# Designing a minibinder against a ferric uptake regulator

A phenylalanine on a loop marks this site, next to a helix that presents a threonine, a tyrosine and an arginine. The target is a Fur family ferric uptake regulator from Halobacteroidaceae, possibly a single domain of it.

Target sequence: MALKTEKDSKVRGIISDIRWQTDLHLTSQRKVILETLIENSDQHLSVDDIYSLIKEKNDFIGLATIYRNLDLLEELGVVVKRNFDDKSAKYEFIFGDKLKHHHLICESCGKVMEIENFLPDGLKEEVMETKEFQITDYSLQIYGYCKECRSNS

Starting binder, 73 residues: MSEEEKVEKLLEEIKSNGLLGMPEEDAEDFIENMILDFEYAMDKGLFELFFQEYVNILAKNFPYFREFFELFQ

Structure prediction before any mutation:
């Protein structure tokens, strides 16, 4: 009970921050989609994944609504569309945490691993000094082979 | 029947029969969202797919529409 109440309050706070920062108009359907994305922010979800999660609690939101709203949320920088493999696009909730979402992608099995802050010390300073470019954000997608795929030979 | 004619016919049925059990404010919101979704679907060349999904949503949730759509199979 207490943990669910705290989680619900945290989700509402994040939605409030999104509305404030992006000036997003919040409809009932968009709220459901946002809640679903926030509650599963540790995952990379296809449209079908999002649809299945929503259908557990809402019978009125269809695929068109999801596609249309994901396009809008991507435009506003709330989600990012990733093609980690050739199968289907996945969506990742990134609002408020862009600098920490870096990935290792296995080219063989498609496994995605999160990695933390991998930027070499002094890179921001070096880029400013050599290119007069101020880094405000970055995202690393690193491709290779996971332990299991590396050792299967 | 054109895509626009299908939408108009569906809207007329909703207007005539309502969405029983849904508060009026929620019904208006649903209808507005549906129109935007059909416009999106037509723009993307996916109208038949998303129209059929709305048929299924209405048929699943509103008994009148279940019978209505069975007559047009």
């Amino acid at each position: 009970m207490a943990l669910k109440t705290e989680k619900d309050s945290k989700v509402r706070g994040i939605i409030s921050d999104i509305r404030w920062q992006t000036d997003l108009h919040l409809t009932s359907q968009r709220k459901v989609i946002l809640e679903t994305l926030i509650e599963n922010s540790d995952q990379h979800l296809s449209v079908d994944d999002i649809y299945s999660l929503i259908k557990e609690k809402n019978d009125f939101i269809g695929l068109a609504t999801i596609y249309r709203n994901l396009d809008l949320l991507e435009e506003l920088g709330v989600v990012v569309k990733r093609n980690f493999d050739d199968k289907s696009a996945k969506y990742e909730f990134i609002f408020g945490d862009k600098l920490k979402h870096h990935h290792l992608i296995c080219e063989s099995c498609g496994k995605v691993m999160e990695i933390e802050n991998f930027l070499p010390d002094g890179l921001k300073e070096e880029v400013m000094e050599t290119k007069e470019f101020q880094i405000t954000d970055y995202s690393l997608q690193i491709y290779g082979y996971c332990k299991e795929c590396r050792s299967n030979s | 029947m054109s895509e626009e004619e299908k939408v108009e016919k569906l809207l007329e049925e909703i207007k005539s029969n309502g969405l029983l059990g849904m508060p009026e404010e929620d019904a208006e919101d649903f209808i507005e969202n549906m129109i935007l979704d059909f416009e999106y679907a037509m723009d993307k060349g996916l109208f038949e797919l998303f129209f059929q999904e709305y048929v299924n949503i209405l048929a699943k949730n509103f008994p009148y529409f279940r019978e209505f759509f069975e007559l047009f199979q």

All structures here are generated by a model, and all effects on binding are predicted from those structures rather than measured.

The binder meets the target mainly through helices 2 and 3. Each step mutates the baseline, the best binder so far, and is compared with it.

## Step 1

What does F30E/K60H do to the starting binder?

Result: Predicted binding is much weaker, and no reliable pose emerges. In the baseline, binder F30 rests against target F60, while binder K60 forms a salt bridge with target D59. Glutamate is a poor partner for an aromatic ring and histidine is mostly uncharged, so either could be responsible.

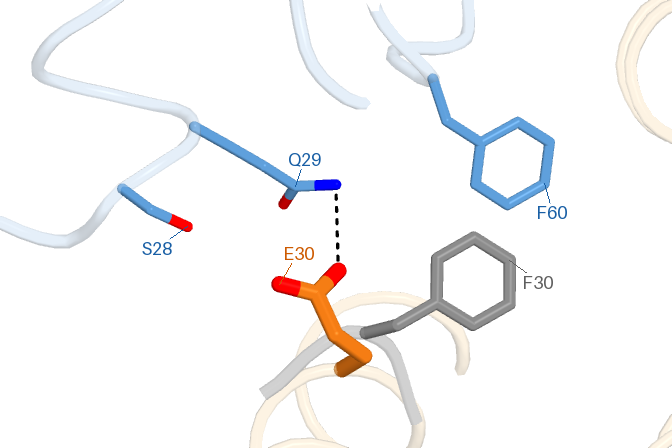
F30E near target S28, Q29 and F60, with the old side chain gray, the new one orange and target residues blue. Only one of the repeated predictions is pictured each time, with dashes for its possible hydrogen bonds; the discussion ignores those that don't recur across predictions.

## Step 2

How does D37M/Y40F, in helix 2, affect the complex?

Result: The pair is predicted to destabilize it greatly, leaving the pose uncertain. Binder D37 hydrogen-bonds to the side chain and backbone of target T65 and pairs with target R68. Binder Y40 lies against target Y67, R68 and D71, hydrogen-bonding to the last. Both mutations remove polar groups, and their effects cannot be separated.

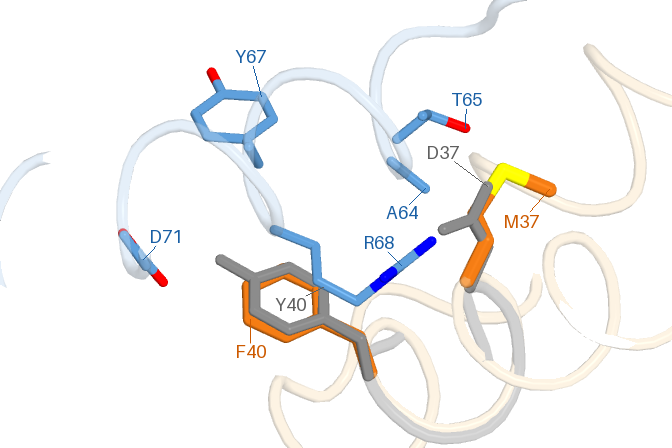
D37M/Y40F overlaid on the baseline pose, with target A64, T65, Y67, R68 and D71.

## Step 3

What follows from L36V/Y40E?

Result: The calculation strongly disfavors it and settles on no dependable pose. Valine shortens binder L36, which leans on target R68. Glutamate replaces the ring of binder Y40 with a negative charge near target D71. Lost packing and repulsion are both plausible causes.

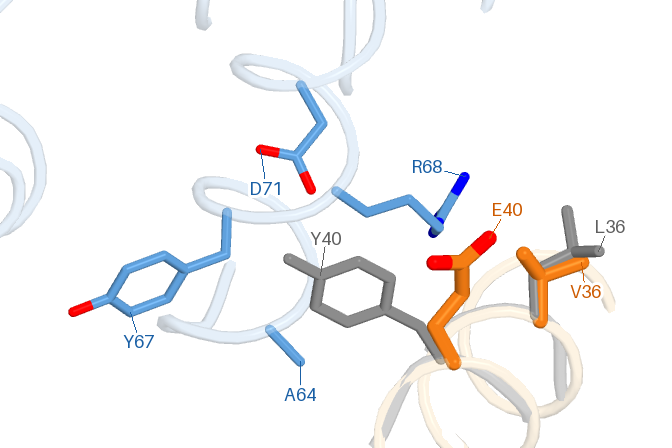
L36V/Y40E overlaid on the baseline pose, with target A64, Y67, R68 and D71.

## Step 4

How does the binder fare with L36K/E53R?

Result: Predicted binding is far weaker, with no trustworthy placement. Binder K36 would bring a positive charge beside target R68. Binder E53, in helix 3, touches target G62 and L63 and accepts a hydrogen bond from the L63 backbone, a role arginine's side chain cannot fill. Either change could explain the loss.

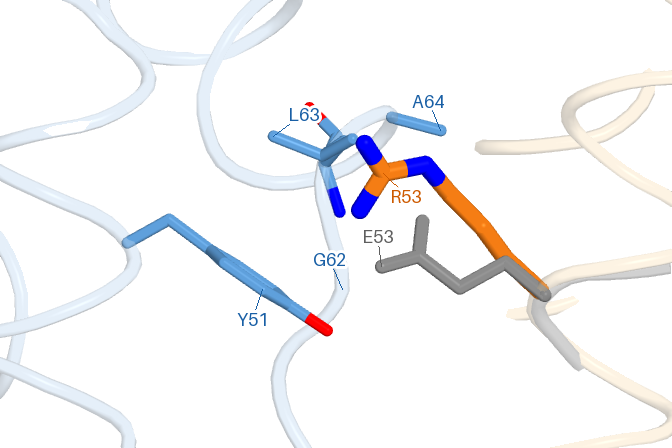
E53R overlaid on the baseline pose, with target Y51, G62, L63 and A64.

## Step 5

What is the effect of M22A/D37E?

Result: These mutations are predicted to destabilize the complex severely, and the pose is unresolved. Alanine trims binder M22, a loop residue touching target F60. Glutamate keeps the charge of binder D37 but adds a carbon, which may misalign it with target T65 and R68.

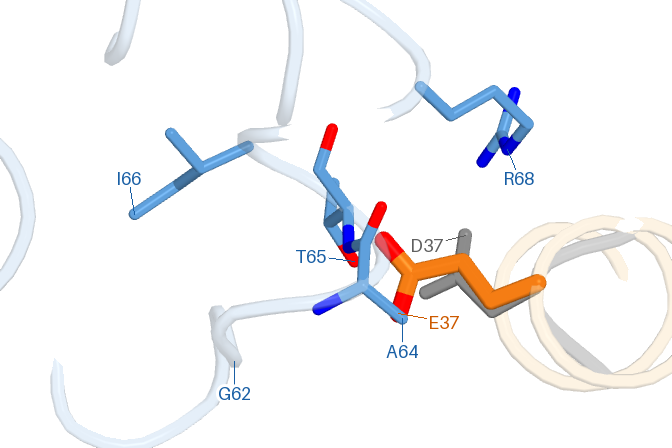
D37E overlaid on the baseline pose, with target G62, A64, T65, I66 and R68.

## Step 6

What happens with F30Y alone?

Result: Predicted binding is essentially unchanged, so the baseline stays. Binder Y30 keeps the contact with target F60, hydrogen-bonds to its backbone and also reaches target Q29. Meanwhile, binder D37 loses its bond to the backbone of target T65, which may cancel the gain.

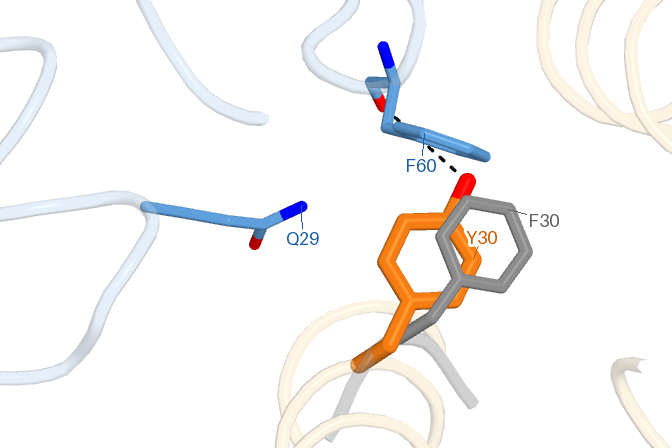
F30Y with target Q29 and F60.

## Step 7

How does the calculation treat D37F/K60R?

Result: The pair is heavily disfavored, and the binder cannot be placed reliably. Arginine preserves the charge that binder K60 offers target D59. Phenylalanine cannot reproduce the polar bonds from binder D37 to target T65 and R68, making it the likelier cause, though neither mutation is isolated.

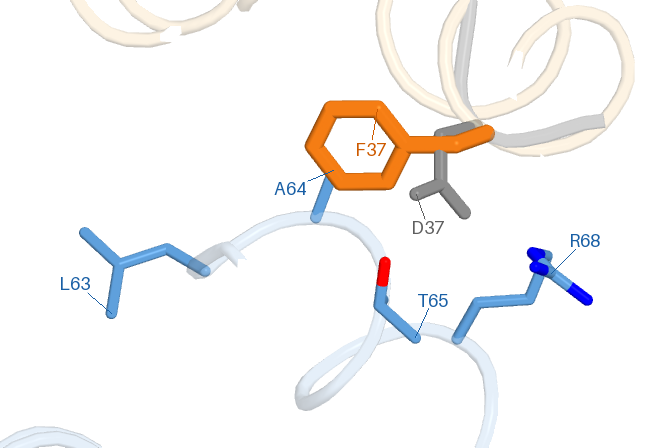
D37F overlaid on the baseline pose, with target L63, A64, T65 and R68.

## Step 8

What do the smaller side chains of F30V/N33S do?

Result: Predicted binding is weaker. Binder V30 still touches target F60. Binder N33 hydrogen-bonds to target T65 and R68, whereas S33 bonds to target Q29 and R68. Binder D37 also loses its bond to the T65 backbone. New contacts, from binder Y54 to target T65 and binder L58 to target F60, apparently fail to compensate.

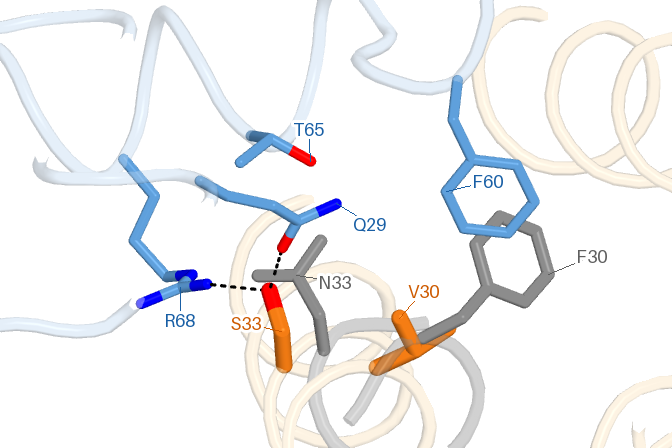
F30V/N33S with target Q29, F60, T65 and R68.

## Step 9

What comes of I35E/L36E, in helix 2?

Result: The pair is predicted to stabilize the complex and becomes the baseline. Binder E36 lies against target R68, as leucine did, and adds a salt bridge to it. Binder position 35 has no persistent target contact before or after. The charge pairing is a likely explanation, but a contribution from E35 remains possible.

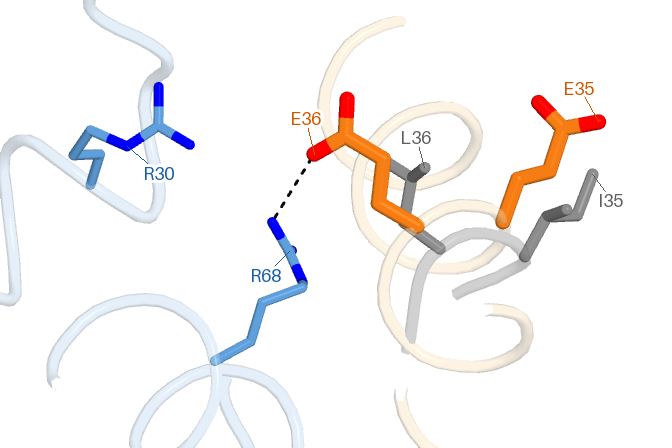
I35E/L36E with target R30 and R68.

## Step 10

How does Y40V change the prediction?

Result: Predicted binding is much weaker, and no clear pose remains. This single mutation shows that binder Y40 matters. Valine is probably too short to cover target Y67 and R68, and it cannot hydrogen-bond to target D71.

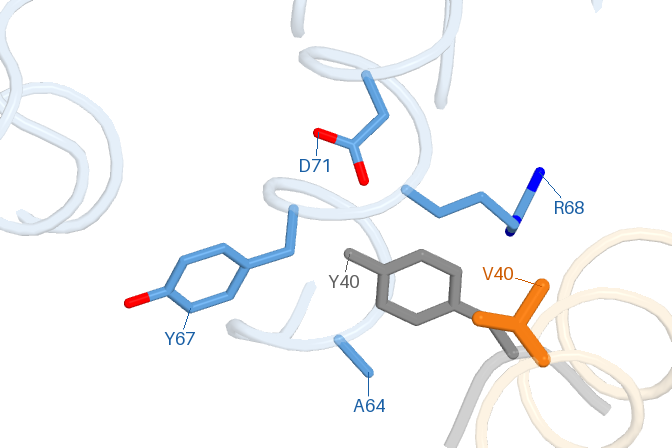
Y40V with target A64, Y67, R68 and D71.

## Step 11

What about G21D/Y40W?

Result: The calculation shows no clear preference, and the baseline stands. Binder loop position 21 makes no lasting target contact either way. Binder W40 gives up target D71 but covers target A64, Y67 and R68. Binder F50 loses target L63 and A64, and binder D37 loses its bond to the target T65 backbone. A large ring at position 40 seems able to work without the hydroxyl.

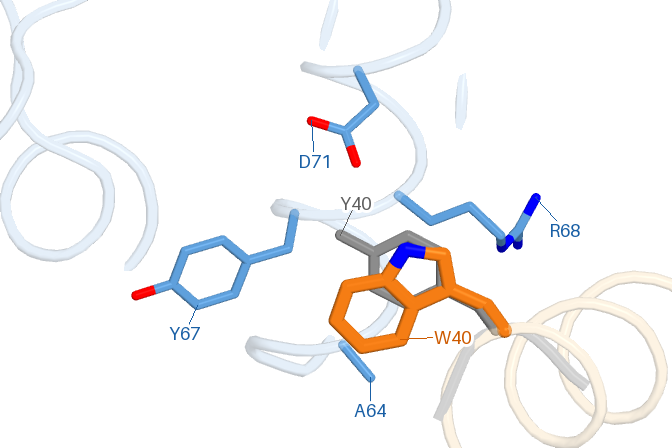
Y40W with target A64, Y67, R68 and D71.

## Step 12

How does V55L/N61H, in helix 3, compare with the baseline?

Result: Predicted binding is stronger, and both mutations carry forward. Binder N61 touches target F60, while H61 spreads across target D59 as well. Neither valine nor leucine at binder position 55 keeps a target contact. Histidine may fit the target loop better, although leucine could help by supporting the helix.

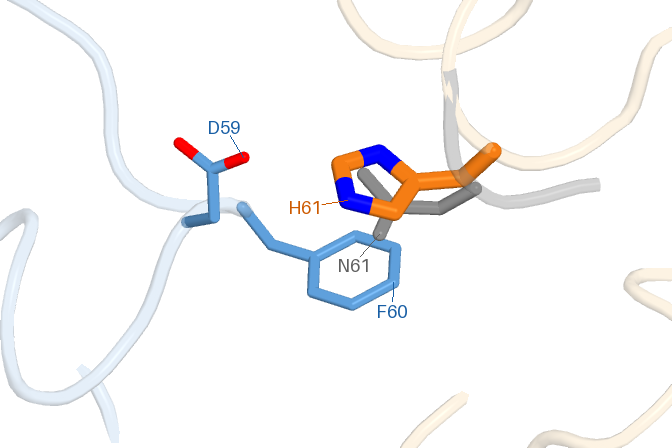
N61H with target D59 and F60.

## Step 13

What does D37Q do on its own?

Result: It is predicted to destabilize the complex sharply, with no credible pose. Glutamine is longer than binder D37 and neutral. It cannot form the salt bridge to target R68 and may fit poorly against target A64 and T65.

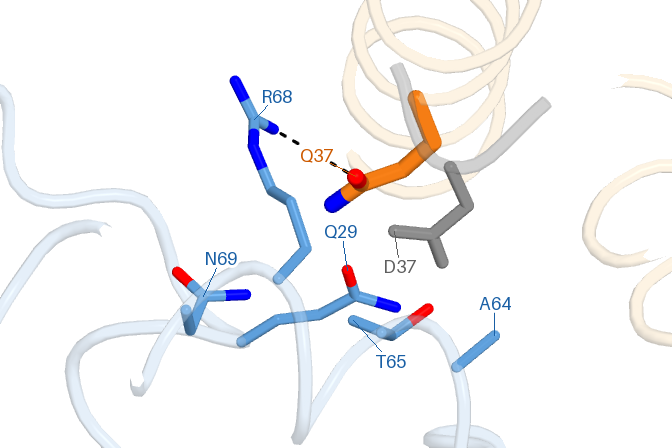
D37Q with target Q29, A64, T65, R68 and N69.

## Step 14

Where does N33Q/Y40L leave the design?

Result: It is strongly disfavored by the calculation, and its placement is uncertain. Lengthening binder N33 may disturb its hydrogen bonds to target T65 and R68. Leucine at binder position 40 lacks a ring to lay against target Y67 and R68. That echoes Y40V, but the blame may be shared.

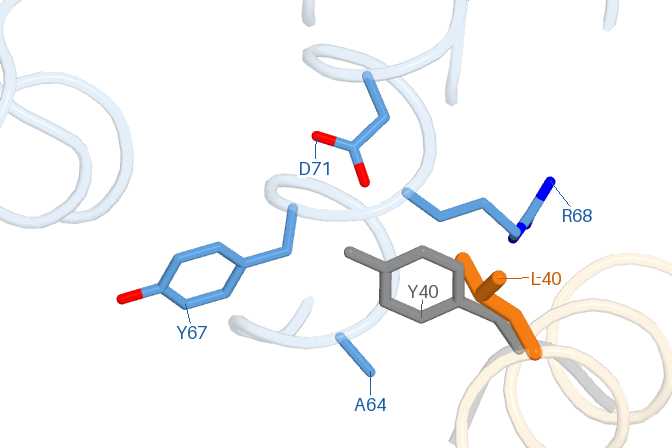
Y40L overlaid on the baseline pose, with target A64, Y67, R68 and D71.

## Step 15

What is the effect of D37E by itself?

Result: Predicted binding is far weaker. Binder E37 still touches target T65 and R68 and hydrogen-bonds to T65, but the salt bridge, the backbone bond and the contact with target A64 disappear. Binder N33 loses hydrogen bonds to target T65 and R68, and binder Y40 leaves target Y67. Binder H61 gains a bond to the target D59 backbone. The extra carbon appears to disrupt a closely fitted network.

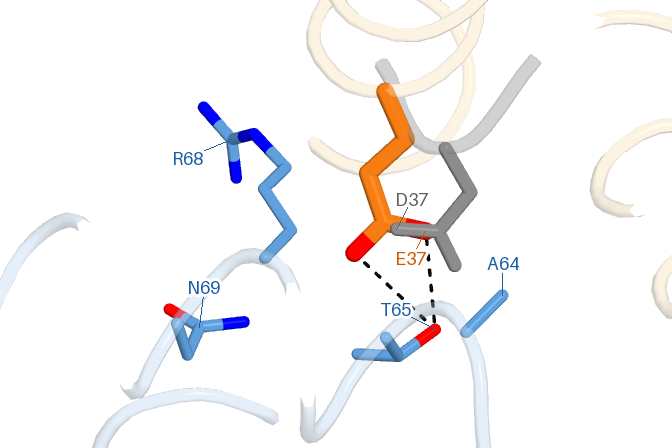
D37E with target A64, T65, R68 and N69.

## Step 16

How does K44Y, further along helix 2, fare?

Result: The mutation is predicted to destabilize the complex. Binder K44 only grazes target D71, and Y44 makes no sustained target contact, while binder H61 gains a hydrogen bond to target D59. These contacts do not explain the decline, though losing a positive charge near D71 may contribute.

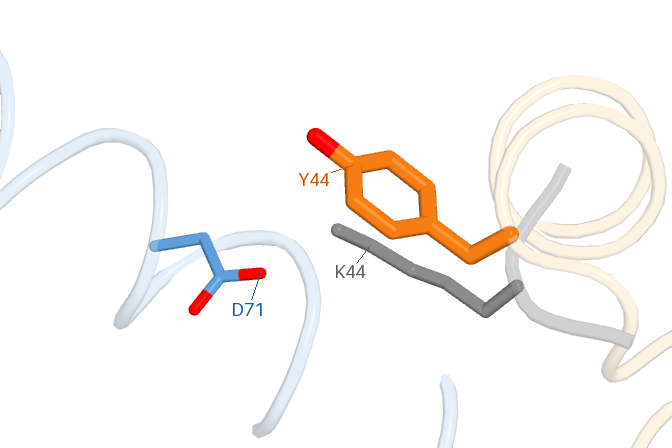
K44Y with target D71.

## Step 17

What happens with D37N?

Result: The calculation disfavors it by a wide margin and finds no convincing pose. Asparagine nearly matches binder D37 in size, but it cannot form a salt bridge with target R68, and it swaps an acceptor for a donor near target T65. Together with D37E, this suggests that both charge and length matter.

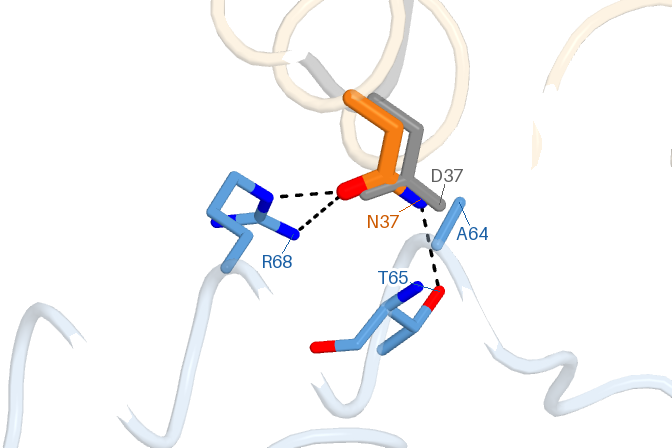
D37N with target A64, T65 and R68.

## Step 18

What does E53N, in helix 3, do?

Result: Predicted binding is stronger, and this becomes the baseline. Binder E53 hydrogen-bonds to the backbone of target L63 and A64. N53 keeps the L63 bond and adds one to target Y51, giving up target G62 and A64. Binder Y54 now touches target G62 and bonds to target T65, and binder H61 bonds to the target D59 backbone. Binder E36 loses its packing against target R68 but keeps the salt bridge. The shorter amide may let helix 3 settle more snugly.

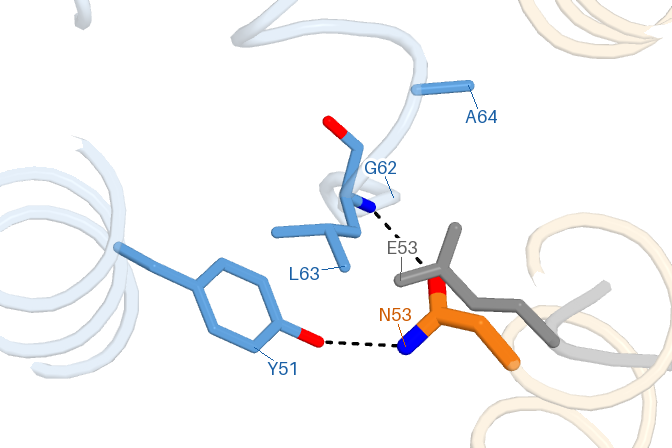
E53N with target Y51, G62, L63 and A64.

## The final design

The best design carries I35E/L36E/E53N/V55L/N61H. Its predicted binding is much stronger than that of the starting binder, and its interface is modelled with confidence.

Final sequence: MSEEEKVEKLLEEIKSNGLLGMPEEDAEDFIENMEEDFEYAMDKGLFELFFQNYLNILAKHFPYFREFFELFQ

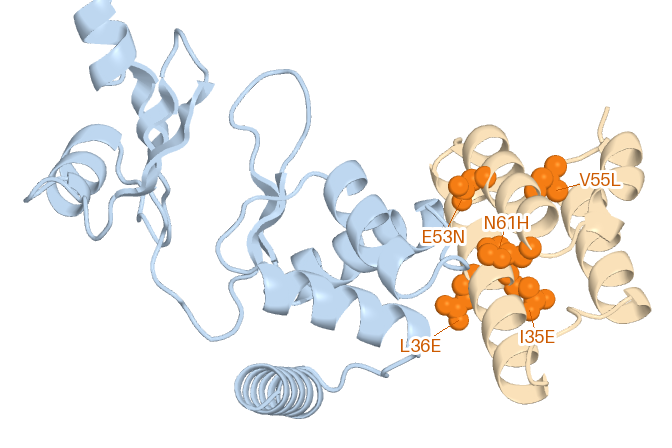
The final complex, with the target pale blue, the binder pale orange and the mutated side chains as orange spheres.

## What this target wants

Around target T65 and R68, the predictions favor a short, negatively charged side chain at binder position 37, where only aspartate serves among those tried. Binder N33 supplies neighboring hydrogen bonds, and E36, introduced together with E35, adds a salt bridge to R68.

Against target Y67 and R68, they favor a large aromatic at binder position 40, either tyrosine or, as tested with G21D, tryptophan. Binder F50 covers target L63, A64 and Y67, and asparagine is preferred to glutamate at binder position 53, beside target Y51 and L63.

In the model, target F60 is surrounded by binder M22, F30, I57, H61 and F62, with tyrosine also tolerated at position 30. Binder K60 and H61 provide polar partners for target D59.

The predictions argue against lengthening or neutralizing binder D37, putting a small side chain at position 40, or replacing K44 with tyrosine. A positive charge at binder position 36 or 53 also looks unfavorable, although those two were only tested together.